The antibody Fv in this study covered a surface of PqqD, coenzyme PQQ synthesis protein D from Bacillota, where a helix near the C-terminus lay beside a loop rich in aromatic and aliphatic residues. Acidic side chains and exposed backbone bordered this largely nonpolar patch. All structures and outcomes here were predicted by computer, and none was measured.

Target sequence: MKIKEGLILRNIAGSTVVVSTGEASLDFYGMIKLNQTGKVVWEGIDKGLSEKEIVLKLLDEYDVEKDIIESDVHNMINQMYEAGFLVDE

Starting antibody: VH: EVQLVESGGGLVQPGGSLRLSCAASGFTLDWFGIHWVRQAPGKGLEWVARIKTYAGDTRYADSVKGRFTISADTSKNTAYLQMNSLRAEDTAVYYCARGVRFDARPGEFLKYWGQGTLVTVSS VL: DIQMTQSPSSLSASVGDRVTITCRASQDLYYRDDNLLAWYQQKPGKAPKLLIYWASSLQSGVPSRFSGSGSGTDFTLTISSLQPEDFATYYCQQVLSGTITFGQGTKVEIK

Predicted starting complex, target first:
């Protein structure tokens, strides 16, 4: 999985938002806000981390049960696919 | 899990008004297109309206334009359909549905649907 | 608006039969690399279920006996071996324009 080419994060008024550039603007318009989990997942995917590696990163940062973080990351990745942020290689 | 639950249907007189709600859970409503689709008794599907809150974009079928207003409250994760100047031909089961994209390519397809809420417009 | 016309309006078939439903659009649905057409199944008292997207791509969890074909303005849904659970009404839908339209539906009845 990887981020669709031309989609980028911006910080606007204290919010992290997904915006399009270049040819991606033909398929995506507007600004979608990410919460903190969404930001970590996005940045992890953009760096080439697997779902498991992203889970491990979040476990290191938060005092939360592993099953909860695994579910949250999985659901976030599924939402990102359905919103058109992610492509399979 | 993704769920959509419609509410607010009922019996209303011609010329009356009604507001439908579509409560979303398991996803953030403002990432997706939210649609209303209706089905008159014994008839086919008719698309009614769509909102994309992330783009400030609303669209309506010609049959309801000027009478219906689609909106959303992202703090409640809920979409609404305000129906004014109701007519007998507006009698239908109203579904809300969520669009999805595939492979980050063009086209929004209605993968997720609620159970529907019945609106009856009758004297 | 893009008009969507299905044929036939209804049909009766036996379990195991090959069933073919056609859909014609008033405009070419090809955009970039894809035909922006979907097929839905609806059983009585239930919401519609997405079967096929991009005219020929099978949605996850849909049995492989369902297939879609066609391009441009003419599209086909095929059920290769009809099963008892396939008794339903089928709708095509275009998603090319900002105002979505459905075909009028095809009711499949089992003899």
């Amino acid at each position: 999985m990887k981020i669709k080419e031309g989609l980028i994060l911006r910080n606007i008024a204290g919010s992290t938002v997904v915006v399009s550039t270049g040819e991606a603007s033909l398929d995506f318009y507007g600004m979608i806000k990410l919460n903190q989990t969404g930001k970590v997942v996005w940045e992890g995917i953009d760096k080439g981390l697997s779902e498991k590696e992203i889970v491990l990163k979040l476990l290191d940062e938060y005092d939360v049960e592993k099953d909860i973080i695994e579910s949250d990351v999985h659901n976030m990745i599924n939402q990102m696919y359905e919103a058109g942020f992610l492509v399979d290689e | 899990e993704v769920q959509l639950v419609e509410s607010g249907g009922g019996l209303v007189q011609p010329g009356g008004s009604l507001r439908l709600s579509c409560a979303a859970s398991g996803f953030t409503l403002d990432w997706f297109g939210i649609h209303w689709v209706r089905q008159a008794p014994g008839k086919g599907l008719e698309w009614v309206a769509r909102i994309k809150t992330y783009a400030g974009d609303t669209r309506y079928a010609d049959s309801v334009k000027g009478r219906f207003t689609i909106s959303a409250d992202t703090s409640k994760n809920t979409a609404y359909l305000q129906m004014n100047s109701l007519r007998a031909e507006d009698t239908a089961v109203y579904y809300c549905a969520r669009g999805v994209r595939f492979d980050a390519r063009p086209g929004e397809f209605l993968k997720y649907w609620g159970q529907g809420t019945l609106v009856t417009v009758s004297s | 608006d893009i008009q969507m016309t299905q044929s036939p309006s209804s049909l009766s078939a036996s379990v195991g039969d090959r069933v073919t439903i056609t859909c014609r659009a008033s405009q070419d649905l090809y955009y970039r690399d894809d035909n922006l057409l979907a097929w839905y199944q609806q059983k009585p008292g239930k919401a519609p279920k997405l079967l096929i997207y991009w005219a020929s791509s099978l949605q996850s969890g849909v049995p492989s006996r369902f297939s879609g074909s066609g391009s441009g303005t003419d599209f086909t849904l095929t059920i290769s071996s009809l099963q008892p659970e396939d008794f339903a009404t089928y709708y095509c839908q275009q998603v090319l324009s900002g105002t979505i339209t459905f075909g009028q539906g095809t009711k499949v009845e089992i003899k």

Antibody residues carry the prefix H: or L: for the heavy or light chain and are numbered sequentially along each chain. Target residues have no prefix. At the start, CDR-H1 placed H:W31 between the target's loop and helix, CDR-H2 lay along the loop near Y29, and CDR-H3 surrounded E82 on the helix. L:R32 added a salt bridge to D27. Each mutant was built on the best design so far, called the template, and compared with it.

## Mutant 1: H:A55F

H:A55F, in CDR-H2, ranked far lower than the starting antibody. Alanine had rested against Y29, whereas phenylalanine lay against G30 and M31. Two neighbouring hydrogen bonds disappeared, one from H:D57 to Y29 and one between the backbones of H:Y54 and M31. The ring was probably too bulky to preserve the fit between the loops.

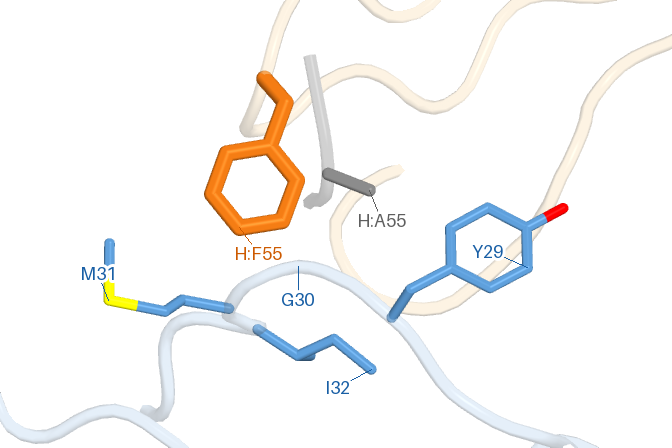
H:A55F near Y29, G30, M31 and I32, with the old binder laid onto the new pose, the old side chain gray, the new one orange and target residues blue. In every panel, a dashed line is a polar contact in that particular model; the text goes by what most predictions agree on, which may be fewer bonds.

## Mutant 2: H:D30G

Predicted binding was stronger with H:D30G in CDR-H1, and this mutant became the template. The aspartate had only grazed I32, and glycine made no lasting contact, so the contacts did not explain the gain. Removing a charge near a nonpolar patch, or freeing the backbone, may have helped.

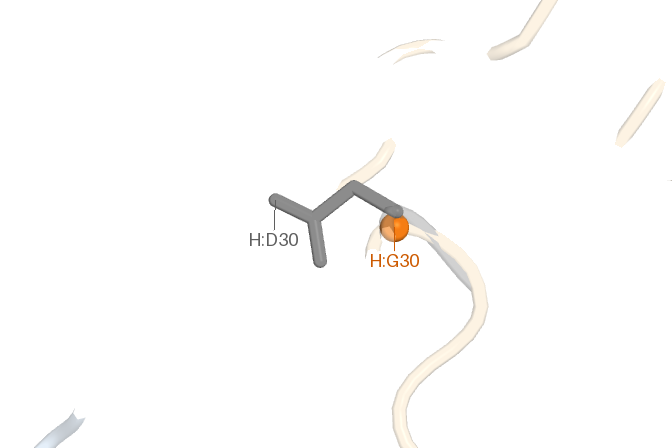
H:D30G, with no target residue close enough to be drawn.

## Mutant 3: H:T28I and H:A104G

H:T28I in CDR-H1 and H:A104G in CDR-H3 together came out ahead in the prediction, and both were carried forward. Isoleucine gave up threonine's side-chain hydrogen bond to Q79, while glycine gave up alanine's packing against K4 and G84. Each kept its backbone hydrogen bond, to Q79 and K4 respectively. The lost contacts seemed dispensable, but no new one accounted for the gain, and neither mutation could be credited alone.

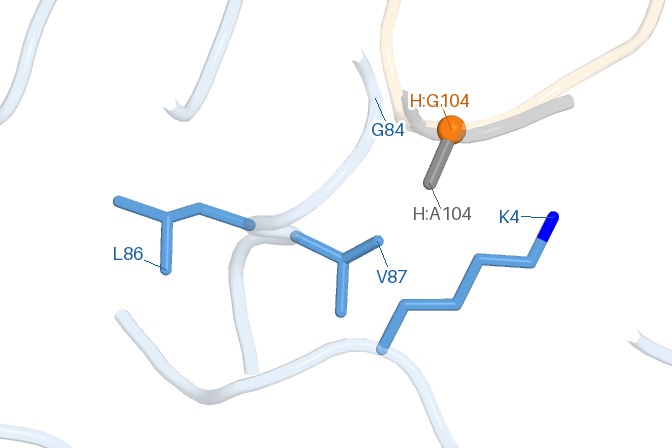
H:A104G beside K4, G84, L86 and V87.

## Mutant 4: H:F32Y and H:Y112F

Pairing H:F32Y in CDR-H1 with H:Y112F in CDR-H3 was expected to hurt binding considerably. H:Y32 exchanged packing against Q79 for a hydrogen bond to its backbone. H:F112 still leaned on E82 but lacked the hydroxyl that had bonded to it. Either change could have been responsible, since one put a polar group into a packed site and the other took a partner from a charged residue.

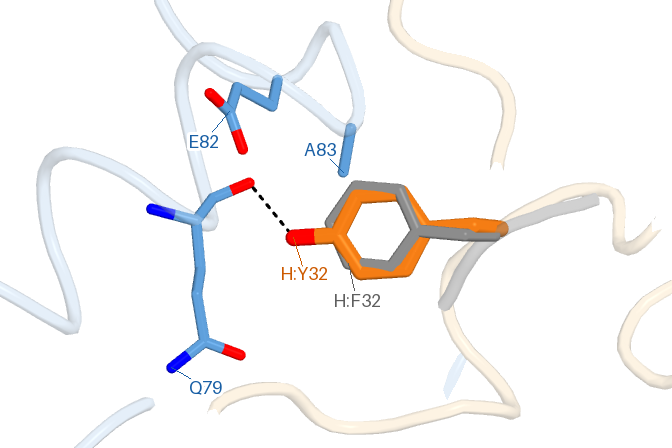
H:F32Y beside Q79, E82 and A83.

## Mutant 5: H:A55S and H:D103Y

With H:A55S and the CDR-H3 mutation H:D103Y, predicted binding was much weaker. Tyrosine packed against D88 and removed a close pairing of negative charges, which looked favorable on paper. However, the more polar serine only brushed Y29 and G30, and H:R101 lost its packing against G84. These losses may have outweighed any relief of repulsion.

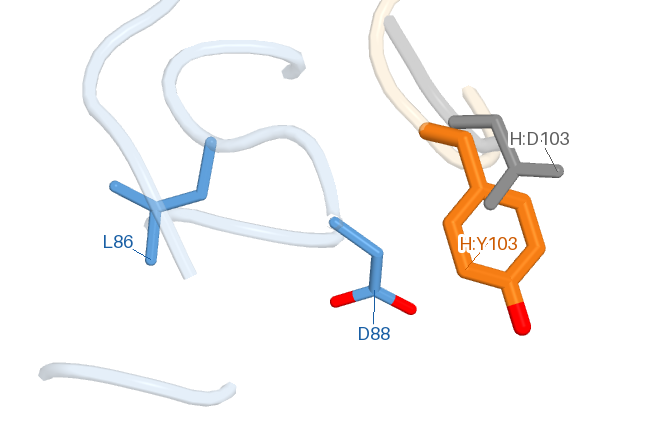
H:D103Y beside L86 and D88.

## Mutant 6: H:G104P

H:G104P fell far behind the template in the prediction. Glycine's backbone hydrogen bond to K4 vanished, and proline found no stable contact in its place. Proline restricts backbone angles and has no amide hydrogen, so it probably could not support the geometry that both alanine and glycine had allowed.

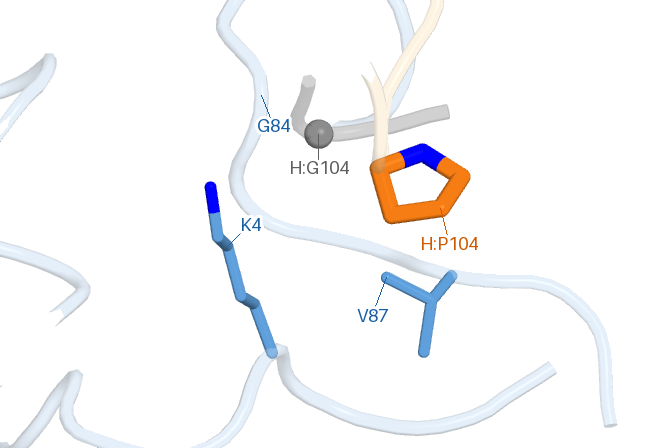
H:G104P near K4, G84 and V87.

## Mutant 7: H:Y54R and H:G104I

The combination of H:Y54R in CDR-H2 and H:G104I ranked far lower. In the template, H:Y54 lay against F28 and I32 and shared a backbone hydrogen bond with M31, while H:G104 bonded to K4. The mutant could not be placed reliably on the target, leaving its contacts unknown. A charge on a nonpolar patch and a branched residue in place of glycine were both plausible causes.

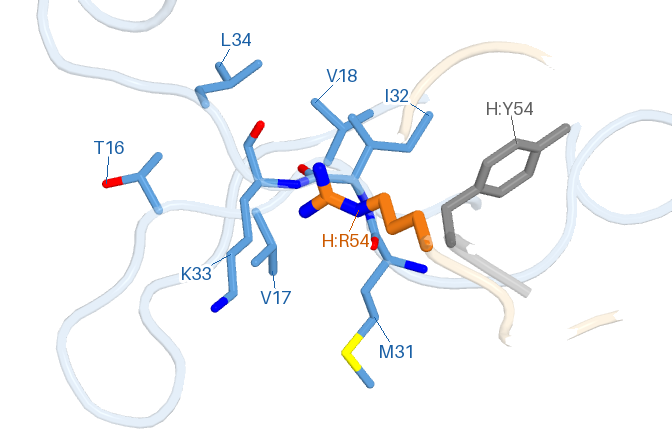
H:Y54R laid onto the template's pose, near target residues including V17, M31, I32 and K33.

## Mutant 8: H:F32Y and H:Y112I

Predicted binding was much weaker when H:F32Y came with H:Y112I. H:Y32 again bonded to the backbone of Q79 instead of packing against that residue, and isoleucine lost both the hydrogen bond and the packing with E82. Because H:F32Y was never tried alone, its effect could not be separated from that of losing H:Y112.

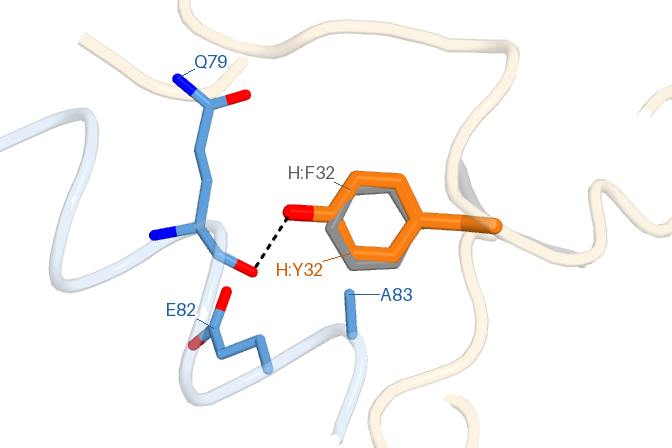
H:F32Y with Q79, E82 and A83 of the target helix.

## Mutant 9: H:R98Y and H:R101Q

Two CDR-H3 mutations, H:R98Y and H:R101Q, left the design far behind in the prediction. H:R98 had formed a salt bridge with E82, and H:R101 had bonded to the backbones of D27 and E82 while resting on G84. No trustworthy arrangement emerged for the mutant. Removing two positive charges from an acidic neighbourhood was a likely cost.

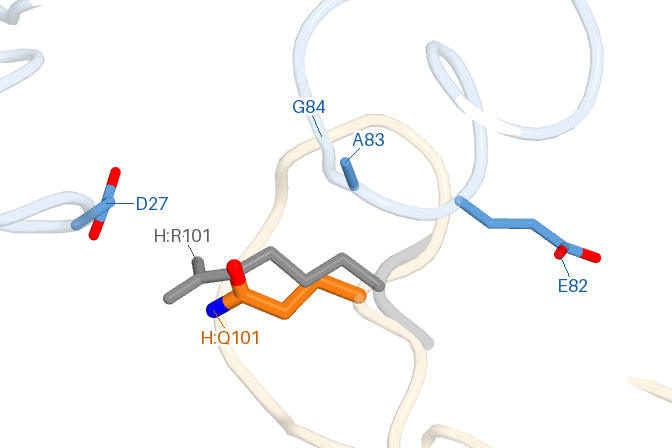
H:R101Q laid onto the template's pose, beside D27, E82, A83 and G84.

## Mutant 10: H:G26N and H:K111M

H:G26N in CDR-H1 with H:K111M in CDR-H3 ranked about level with the template and was not kept. Asparagine, like glycine before it, merely skimmed N75 and Q79. Methionine gave up the lysine's salt bridge to E82, suggesting that this bridge added little while H:R98 and H:Y112 remained.

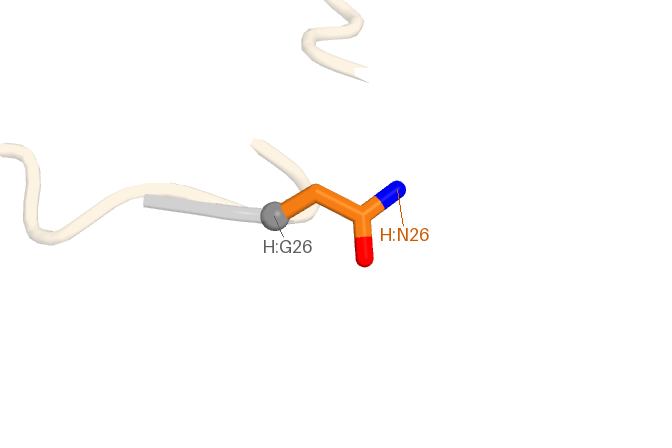
H:G26N, with no target residue near enough to appear.

## Mutant 11: H:G30K and H:R101Q

Together, H:G30K and H:R101Q were expected to hurt binding badly. H:G30 had at most a glancing contact with I32, whereas H:R101 had linked D27 and E82. The modelled complex was too uncertain to reveal new contacts. A second large drop involving H:R101Q cast suspicion on the loss of that arginine, without isolating it.

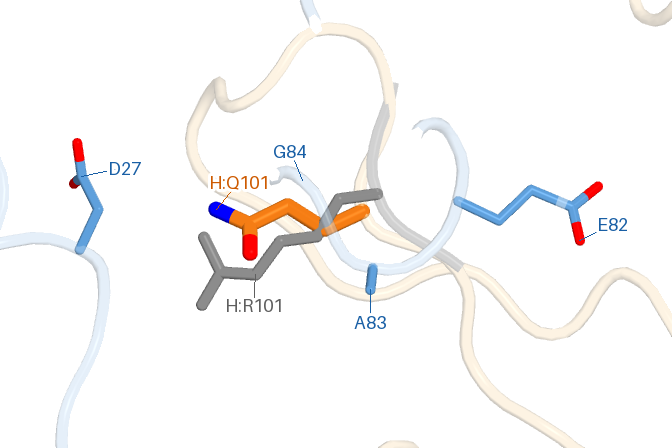
H:R101Q superimposed on the template's pose, with D27, E82, A83 and G84.

## Mutant 12: H:F27L

H:F27L, in CDR-H1, ranked lower. Phenylalanine had packed against Q79, which leucine scarcely reached, and H:Y54 also lost its contact with F28. Hydrophobic character alone seemed insufficient here, perhaps because the ring's reach and flat face were needed.

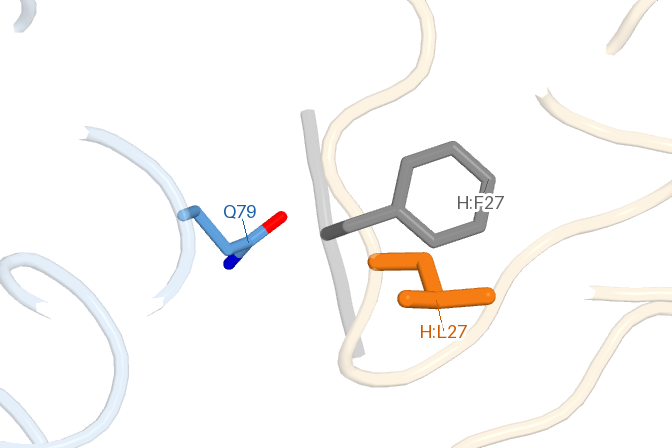
H:F27L beside Q79.

## Mutant 13: H:Y54W

H:Y54W left predicted binding essentially unchanged, so the template stayed. Tryptophan kept the packing against I32, lost that against F28, and bonded to the backbone of Y29 instead of M31. Meanwhile, H:K52 replaced H:A55 as a packing partner of Y29. The gains and losses apparently cancelled.

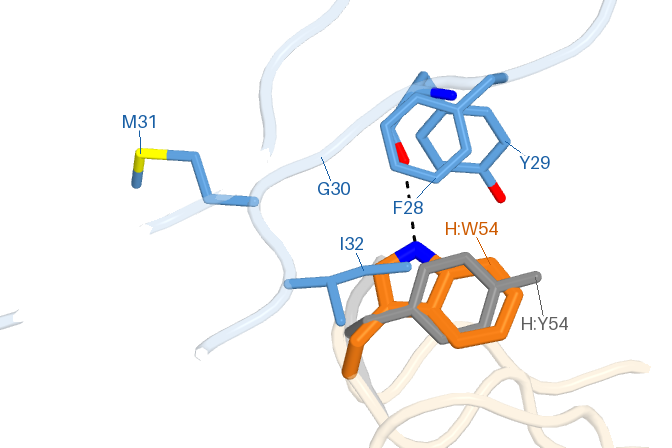
H:Y54W along the target loop from F28 to I32.

## Mutant 14: H:D103G and L:D34L

H:D103G with the CDR-L1 mutation L:D34L made no appreciable difference to the ranking, and neither was retained. Glycine removed the negative charge near D88 and lightly touched L86 and V87. H:R101 gained a salt bridge to D27 but lost its packing against G84. Neither L:D34 nor its replacement held a contact with the target. The repulsion at D88 therefore seemed a minor burden.

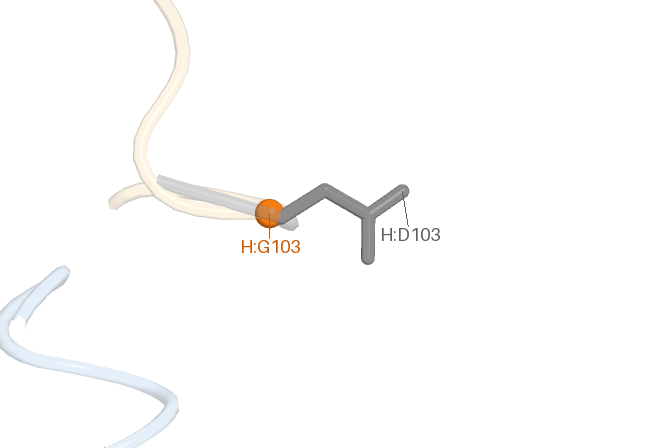
H:D103G, with no target residue within drawing distance.

## Mutant 15: H:K52D and H:Y54W

H:K52D and H:Y54W, both in CDR-H2, ranked higher together and were adopted. H:K52 had made no lasting contact in the template, but aspartate both hydrogen-bonded to Y29 and packed against it. H:W54 bonded to the backbone of Y29 and lay against Y29 and I32, while H:A55 kept its own contact. Since H:Y54W alone had been neutral, the gain appeared to come from H:K52D, either by itself or in cooperation with the tryptophan.

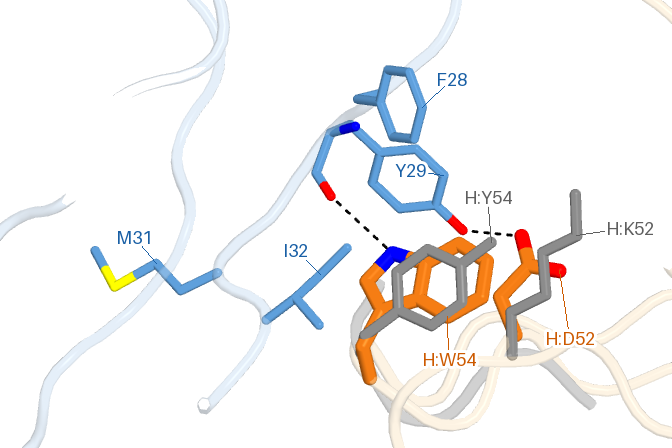
H:Y54W and H:K52D beside F28, Y29, M31 and I32.

## Mutant 16: H:W31T and H:R101G

Predicted binding was far weaker with H:W31T and H:R101G. H:W31 had nestled among I32, L34, M76, Q79, M80, A83 and F85 and bonded to the backbone of K33. H:R101 had contacted D27, F28, E82 and G84. The mutant had no dependable placement, but threonine and glycine were presumably too small to replace these interactions. Their separate costs remained unknown.

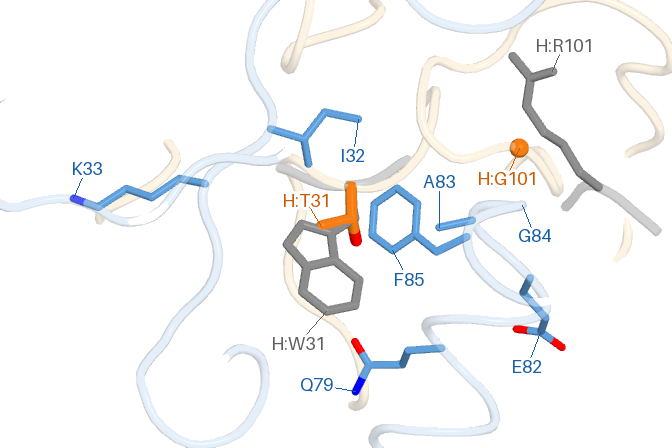
H:W31T and H:R101G laid onto the template's pose, near target residues including I32, K33, Q79, E82 and F85.

## The final design and what PqqD favored

Mutant 15 was the best design and ranked far higher than the starting antibody. It carried H:T28I, H:D30G, H:K52D, H:Y54W and H:A104G, and its interface was predicted with confidence.

Final sequence: VH: EVQLVESGGGLVQPGGSLRLSCAASGFILGWFGIHWVRQAPGKGLEWVARIDTWAGDTRYADSVKGRFTISADTSKNTAYLQMNSLRAEDTAVYYCARGVRFDGRPGEFLKYWGQGTLVTVSS VL: DIQMTQSPSSLSASVGDRVTITCRASQDLYYRDDNLLAWYQQKPGKAPKLLIYWASSLQSGVPSRFSGSGSGTDFTLTISSLQPEDFATYYCQQVLSGTITFGQGTKVEIK

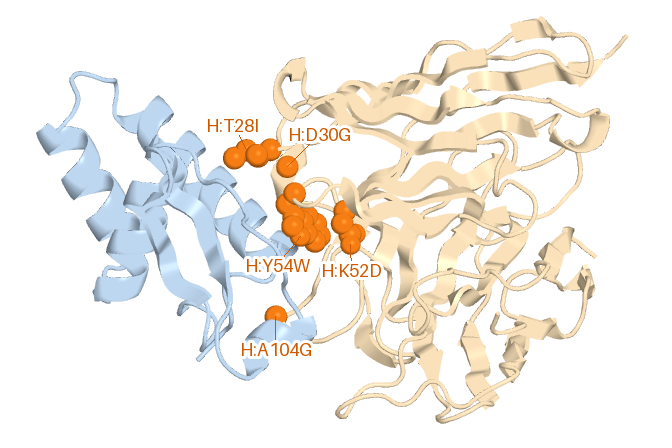
The whole final complex, with the target pale blue, the binder pale orange and the side chains that differ from the start as orange spheres.

The predictions favored an aromatic core, with H:W31 filling the nonpolar site between loop and helix and with H:F27 and H:F32 against the helix at Q79. Around E82 they favored positive charge and hydrogen-bond donors, supplied by H:R98, H:Y112 and H:R101, which also reached D27. Except for H:F27, these preferences rested on contacts and paired mutations. Y29 was best served by a hydrogen-bond acceptor at H:52, a large aromatic at H:54 and a small nonpolar residue at H:55. Glycine suited H:30, and the backbones of H:28 and H:104 held Q79 and K4.

The predictions argued against bulk at H:55, proline at H:104 and leucine at H:27, and more tentatively against replacing H:W31, H:F32, H:Y112 or the two arginines. The salt bridge from H:K111 and the like charges at H:D103 and D88 appeared to matter much less.